# A minibinder against a Centruroides GSK3B-interacting protein-like target

Target sequence: MNNNSDQENGITWREEAESVISDVKFAVSGISISEILPLTERIVYLNIETKENRKMCLEMSPRGFRVVSESFDVIDPEHLQNTKYYETLYSLLDTHSPQYRQLFGNALVNKLSKLQC

Starting binder, 72 residues: SLFNEVKNEKVDIIKVLVQQVPPSAEVKRRADKFISEVKEAIELAKTDEPEALRRLLEAAGEFISFLEDLLQ

Predicted starting complex, target first:
């Protein structure tokens, strides 16, 4: 029976973060792992700029994703009092980036349109 | 051809639905699966249009049903 740890056998939290970044890169202006905030075995921080030019720093952990500030590379204690954990980065972006749902849908529409050529 | 007309109709329906559902990895995965299945059906239609149409309808039906469940 496999342990349900996300850290099993050759996949680091950084590698998980890189995979997540690749999944949403098309629908944001920028996303990258913070080089300033600490990287631990269970926590990675991501800097995101949405297409609305909204900047955020996110915590990625086994609990999910949460906004820790509205600036790159910063943890804002005031934000932590009101922050919500999202199960996926997709749902976080759907909440915090009004254009994200449209951009996600448009990307799929573009792929589907290639079947009609 | 009938295959192309049905394909274009089903794809148009799916385009509308994918713009309405919440973004998710599962939606993306199923969209990629549908696209792969249609590409195979396009190739098959060159030599066996009835079977290609059957596969197209099955693939479209599965994906449309999935998307509609998300909208309920």
């Amino acid at each position: 029976m496999n342990n349900n740890s996300d850290q099993e056998n050759g996949i680091t939290w950084r590698e998980e973060a890189e995979s997540v970044i690749s999944d949403v890169k098309f629908a944001v202006s920028g996303i990258s792992i913070s080089e300033i905030l600490p990287l631990t075995e269970r926590i990675v921080y991501l800097n995101i700029e949405t297409k609305e030019n909204r900047k955020m720093c996110l915590e990625m952990s086994p609990r999910g994703f949460r906004v820790v500030s509205e600036s790159f590379d910063v943890i804002d204690p005031e934000h932590l009092q009101n922050t919500k954990y999202y199960e996926t980065l997709y749902s976080l972006l759907d909440t915090h980036s009004p254009q994200y749902r449209q951009l996600f849908g448009n990307a799929l529409v573009n792929k589907l349109s290639k079947l009609q050529c | 051809s009938l295959f192309n007309e049905v394909k274009n109709e089903k794809v148009d329906i799916i385009k509308v639905l994918v713009q309405q559902v919440p973004p998710s990895a599962e939606v993306k995965r199923r969209a990629d699966k549908f696209i792969s299945e249609v590409k195979e059906a396009i190739e098959l239609a060159k030599t066996d249009e009835p079977e290609a149409l059957r596969r197209l309808l099955e693939a479209a039906g599965e994906f449309i049903s999935f998307l509609e469940d998300l909208l309920q």

The site on this GSK3B-interacting protein-like target is helical. It presents hydrophobic F104, L108, V109, L112 and L115 among more polar residues, including D23, Y90, R101, K111 and Q116. The binder meets it with helix 1, helix 2 and the loop between them. Residues numbered above 72 belong to the target, as does D23; all others are the binder's.

Every structure and binding outcome here comes from computation, and none is measured. Each mutant is built on the current lead, initially the starting design, and compared with it.

## Helix 1 and the loop

K15F/P23K replaces a helix 1 lysine that lies against V109, L112 and S113 and hydrogen-bonds to S113 and Q116, plus a loop proline nestled among D94, Y100, R101 and F104. This mutant is predicted to underperform the current lead. The binder docks differently, with F15 against K111 and L115, and K23 against C117. Losing two well-connected residues probably frees it to shift.

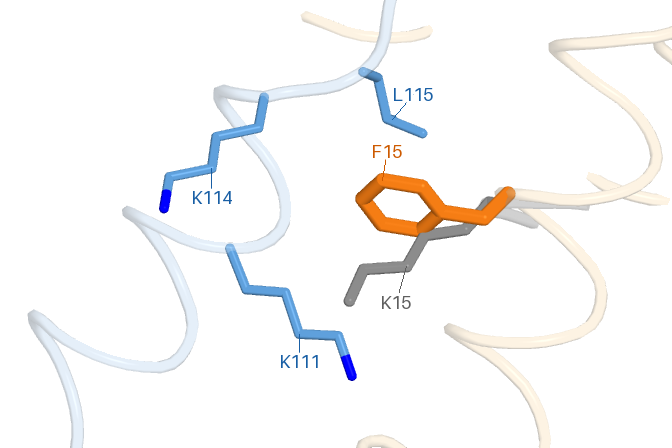
K15F near target K111, K114 and L115, with the old binder laid onto the new pose (old side chain gray, new orange, target residues blue). Here and below, any dashes link polar atoms that lie close in one sampled model; the text follows the consensus of the predictions, so the two can differ.

V18Y/K39L changes a helix 1 valine touching L108 and L112 and a helix 2 lysine resting on L115. The predicted grip on the target is far looser than before. No reliable binding arrangement emerges; tyrosine may be too large for the valine's space.

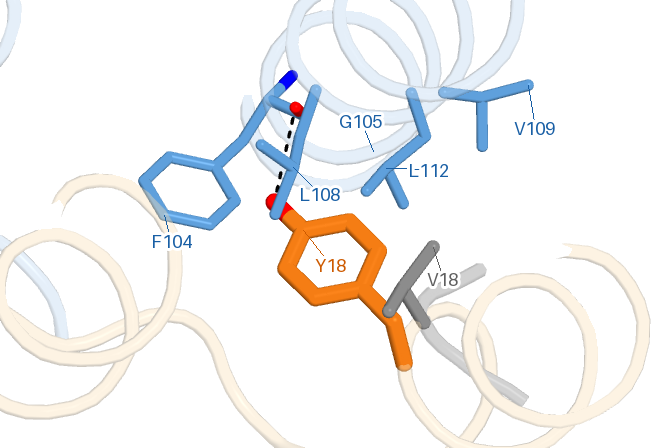
V18Y with target F104, G105, L108, V109 and L112.

## Around target L112 and K111

In V21L/F34S, the original loop valine grazes R101 and the helix 2 phenylalanine leans on L112. In sum, the modeled change is neutral. L21 remains peripheral, S34 has no lasting target contact, and Q19, V27 and A31 lose contact with G105, F104 and L108, respectively. The ring at 34 appears dispensable.

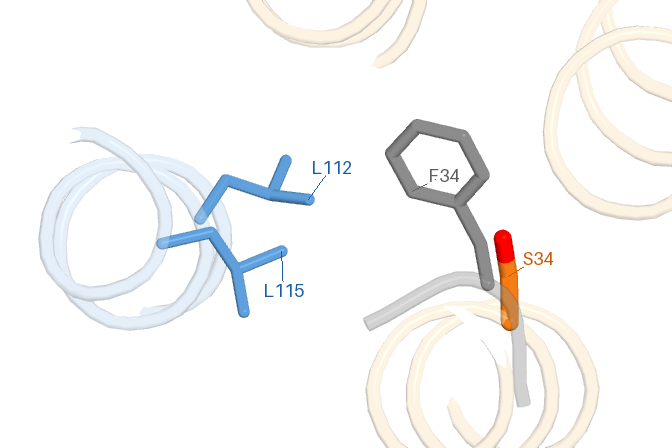
F34S with target L112 and L115.

V11I/S24D alters a helix 1 valine set against L112, L115 and Q116 and a loop serine that brushes Y90 and F104. When it is modeled, the complex is essentially unaffected. Both new residues keep the same neighbors, suggesting that position 11 has room for an extra methylene.

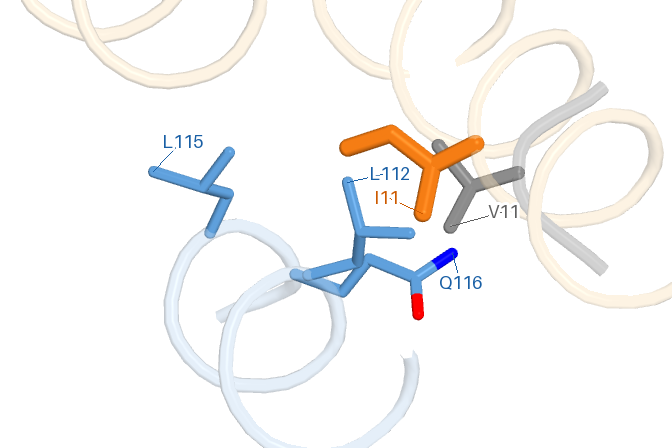
V11I with target L112, L115 and Q116.

K28M/D32E acts on helix 2, where K28 touches F104 near the like-charged K111, and D32 forms a salt bridge with K111. Judged against the current lead, the predicted hold is neither firmer nor looser. M28 reaches F104, L108 and K111, E32 keeps the bridge, and A31 loses L108. Removing the apparent repulsion brings no net benefit here.

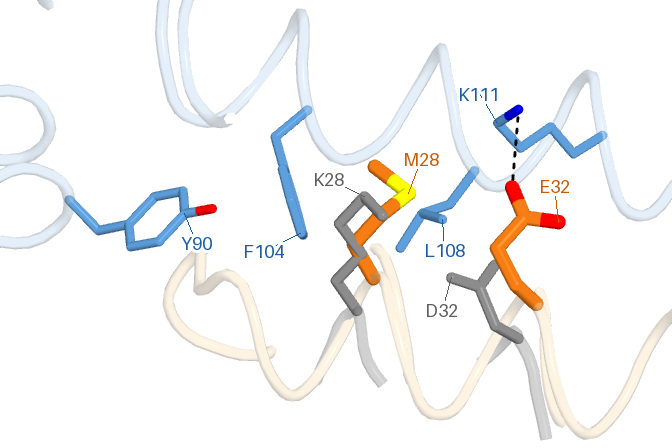
K28M/D32E with target Y90, F104, L108 and K111.

F34K/I35K replaces the phenylalanine on L112 and an isoleucine that contacts K111, L112 and L115. This mutant is predicted to bind far less well than the current lead. Its placement is uncertain, plausibly because two positive charges now face leucines and a target lysine.

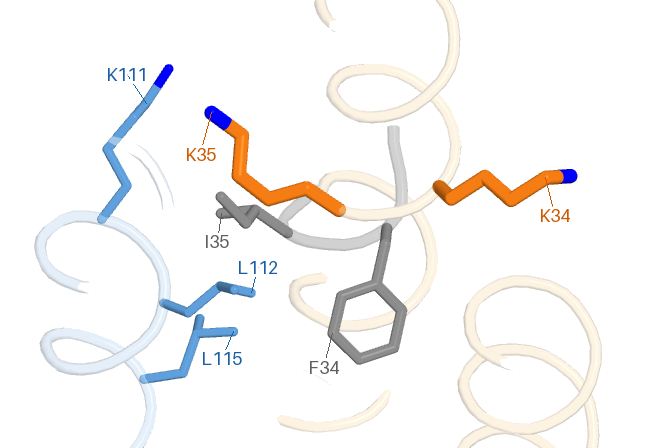
F34K/I35K laid onto the earlier design's pose, with target K111, L112 and L115.

K28E/F34M revisits the lysine beside F104 and K111 and the ring on L112. The computed grip is no tighter or looser than before. E28 keeps F104, bridges to K111 and hydrogen-bonds to Y90, but approaches the target's acidic D23. M34 only skims L112, and A31 loses L108. Gains and losses may cancel.

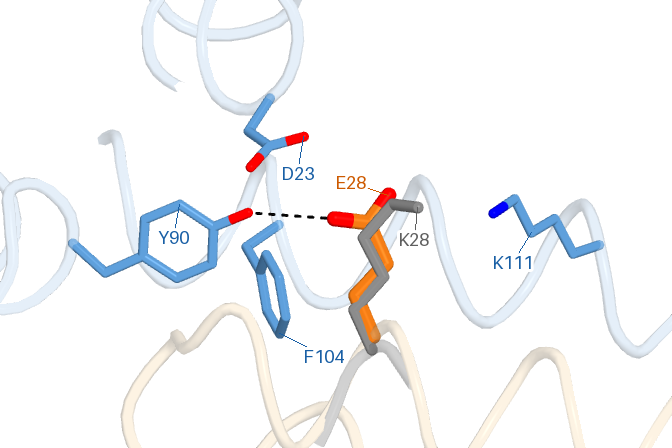
K28E with target D23, Y90, F104 and K111.

## Across the hydrophobic face

V11S/V18F changes two helix 1 valines, the first touching L112, L115 and Q116, the second L108 and L112. The predicted result is a major setback. The model cannot place the binder with confidence. A second aromatic at 18 reinforces the suspicion of crowding, although serine at 11 also removes hydrophobic surface.

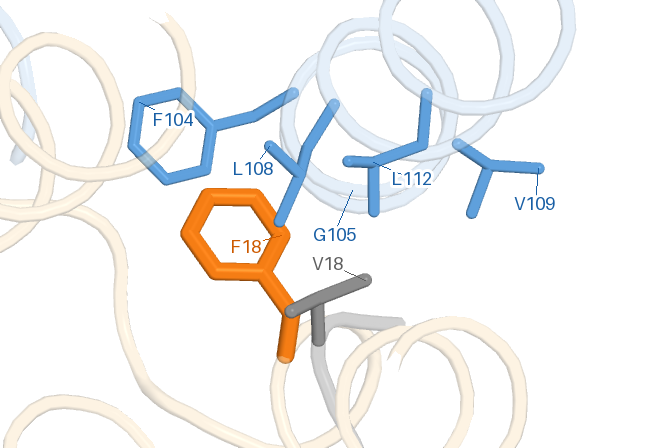
V18F with target F104, G105, L108, V109 and L112.

P23Y/S24W/V38W replaces the proline among D94, Y100, R101 and F104, the serine skirting Y90 and F104, and a helix 2 valine on L115. In the model, the complex is strongly destabilized. No dependable pose remains. Three large rings probably overfill the interface, though their effects cannot be separated.

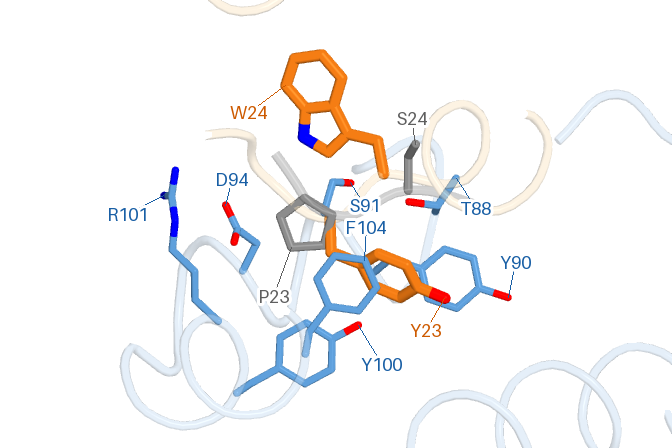
P23Y/S24W with target Y90, D94, Y100, R101 and F104.

I14V/A25S/I35V alters helix 1's I14, on L112, and helix 2's A25, on Y90, and I35, on K111, L112 and L115. The predicted hold is about as firm as the current lead's. V14 and S25 keep their partners, while V35 gives up only L112. Modest trimming seems tolerable when the leucines still face hydrophobic side chains.

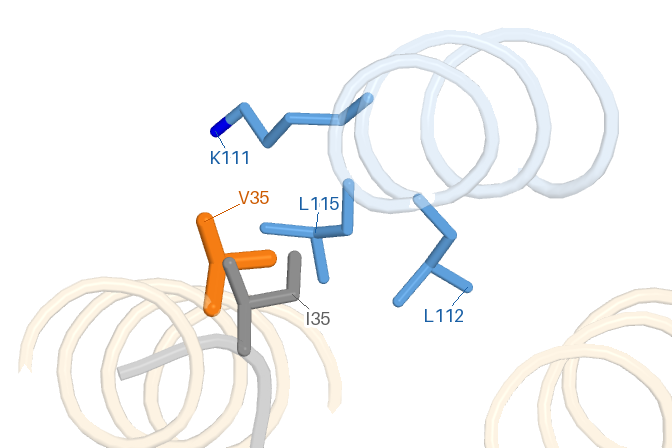
I35V with target K111, L112 and L115.

K15Y/V21Y replaces the lysine spanning V109, L112, S113 and Q116 and the valine at the edge of R101. This mutant is predicted to fall far short of the current lead. Its docking is unresolved. A rigid ring at 15 probably cannot copy lysine's combination of a flexible nonpolar stem and a hydrogen-bonding tip.

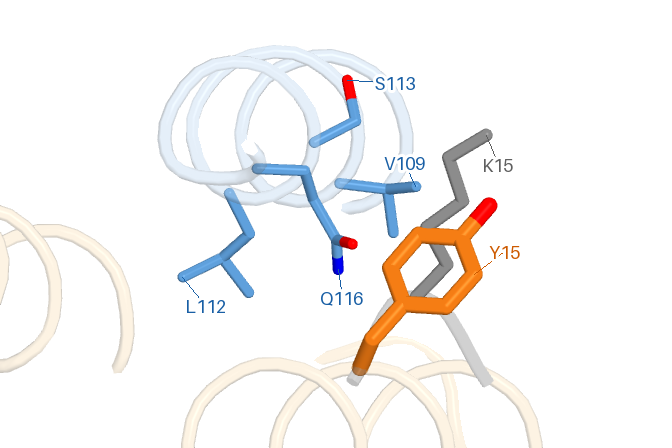
K15Y with target V109, L112, S113 and Q116.

## The start of helix 2

A25P/K28T changes the alanine on Y90 and the lysine on F104 near K111. The predicted grip is tighter than before, and this mutant becomes the current lead. P25 keeps Y90, T28 only grazes F104, and A31 loses L108, while the backbone of Q20 gains a hydrogen bond to R101. Proline suits a helix's first turn and may steady the adjoining loop. Charge removal alone is an unlikely explanation, given the neutral mutants carrying K28M and K28E, but neither new mutation is tested singly.

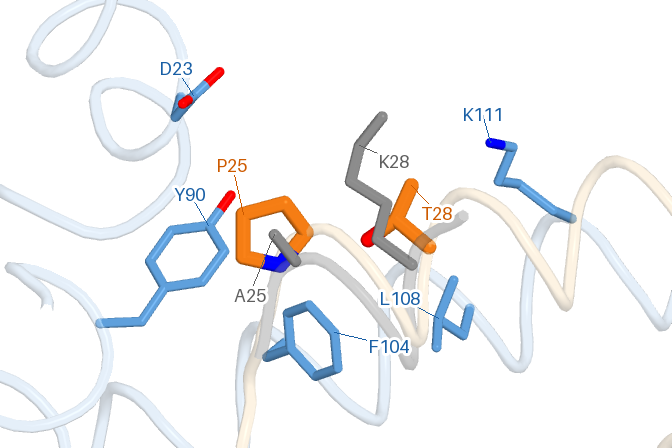
A25P/K28T with target D23, Y90, F104, L108 and K111.

## Facing target L112 and L115

I14V/F34K alters two residues that both rest on L112. Overall, it is a large predicted setback. No convincing pose is found. Because V14 was tolerated earlier, suspicion falls on K34. Mutants with serine or methionine at 34 were neutral, so the likely problem is charge in a nonpolar setting.

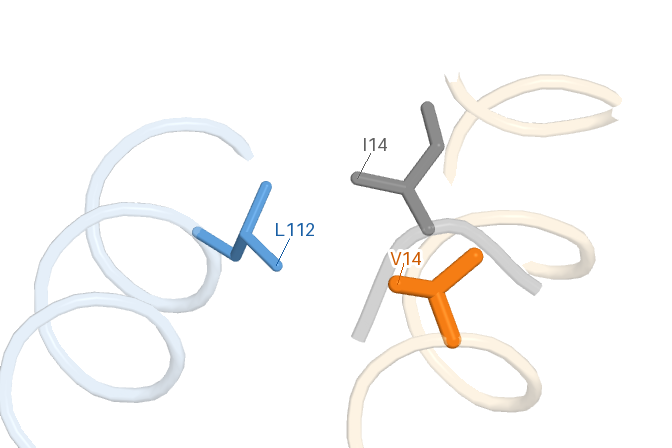
I14V with target L112.

K7W/I14N/V38I replaces a helix 1 lysine hydrogen-bonded to the backbone of L115, the isoleucine on L112 and the valine on L115. The modeled complex is greatly destabilized. W7 and I38 both contact L115, but the hydrogen bond is gone and N14 hardly reaches L112. That lost bond, or a polar amide among hydrophobic neighbors, could be responsible.

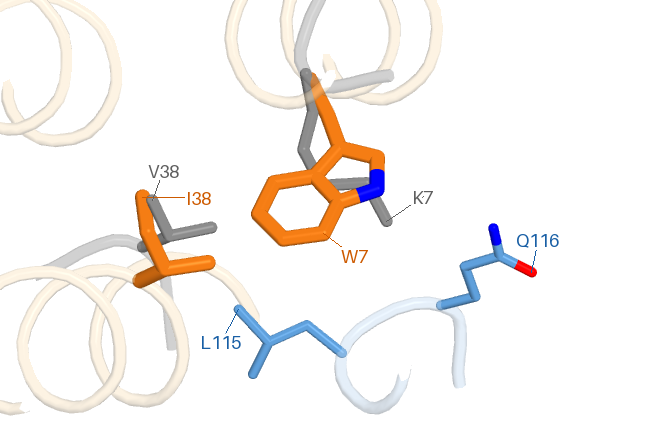
K7W/V38I with target L115 and Q116.

K15Y/F34L changes the lysine linking V109, L112, S113 and Q116 and the phenylalanine on L112. Against the current lead, the predicted hold is much looser. L34 retains L112, but Y15 touches only V109. I14 and V18 lose L112, and N8 no longer rests against Q116. Tyrosine may pry helix 1 away, consistent with the other mutants bearing a ring at 15.

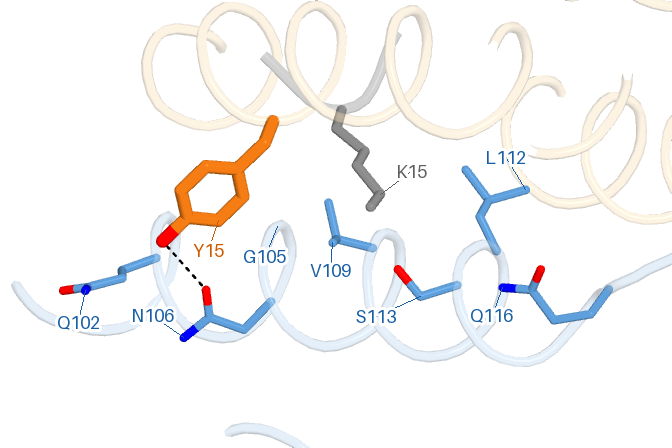
K15Y with target V109, L112, S113 and Q116.

## The edge near target R101

Q20E/S24E replaces a helix 1 glutamine whose backbone bonds to R101 and the loop serine lying lightly against Y90 and F104. This mutant is predicted to outperform the current lead, and takes its place. E20 keeps the backbone bond, and E24 just brushes F104. The backbone of P23 gains a hydrogen bond to Y100, P25 reaches target D23, and Q19 loses its bond to N106. The loop may seat better, and negative charge could complement R101, although no new salt bridge appears.

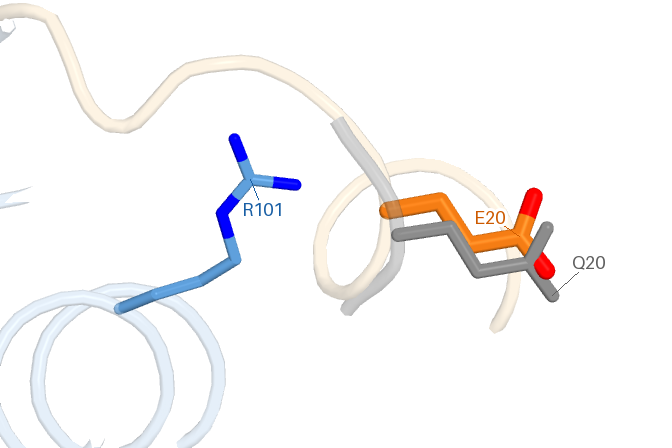
Q20E with target R101.

## Position 14 and helix 3

I14A/S65D/E68L shortens the isoleucine on L112 and changes two helix 3 residues with no persistent target contact. The computed grip is tighter than before, so all three mutations are kept. A14 scarcely meets L112, D65 and L68 stay off the interface, and K15 no longer lies against S113, though their hydrogen bond survives. The contacts do not explain the gain.

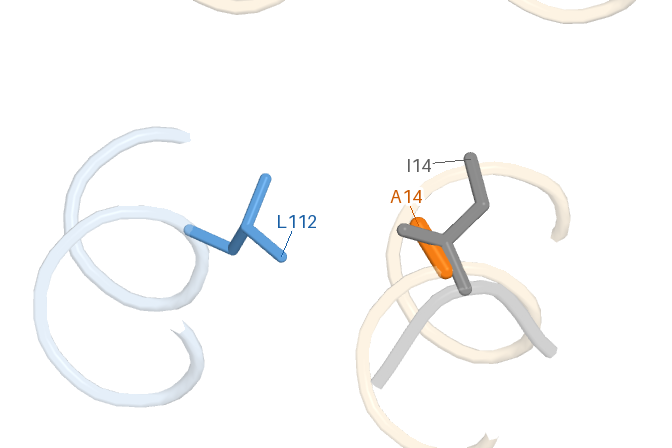
I14A with target L112.

## The assembled interface

The best design carries I14A/Q20E/S24E/A25P/K28T/S65D/E68L. It is predicted to bind far better than the starting design, with a confidently modeled interface.

Final sequence: SLFNEVKNEKVDIAKVLVQEVPPEPEVTRRADKFISEVKEAIELAKTDEPEALRRLLEAAGEFIDFLLDLLQ

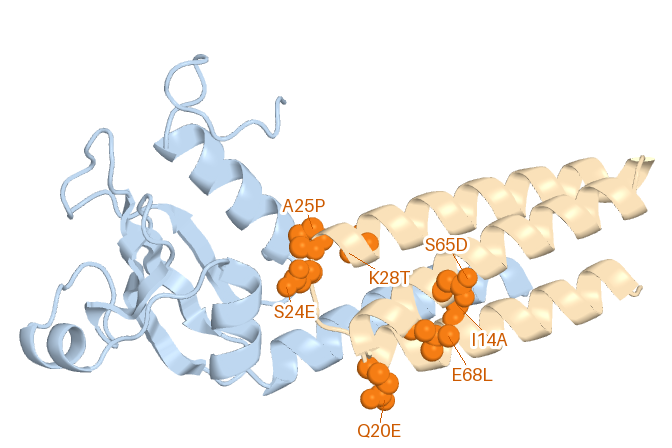
The final complex, with the target pale blue, the binder pale orange and side chains that differ from the start as orange spheres.

The predictions favor compact hydrophobic side chains against the target's leucines: valine or isoleucine at binder positions 11 and 35, and valine at 18 and 38. Position 14 accepts a residue as small as alanine, and 34 tolerates several uncharged ones. Polar contacts border this patch, with K7 bonding to the backbone of L115, K15 to S113 and Q116, and an acidic residue at 32 pairing with K111.

Near Y90, Y100, R101 and F104, the models favor retaining P23, with proline at 25, threonine at 28 and glutamates at 20 and 24. They disfavor mutants with aromatic rings at 15 or 18, lysine at 34, or replacements for P23. Since mutations always arrive in combination, these single-position preferences remain inferences.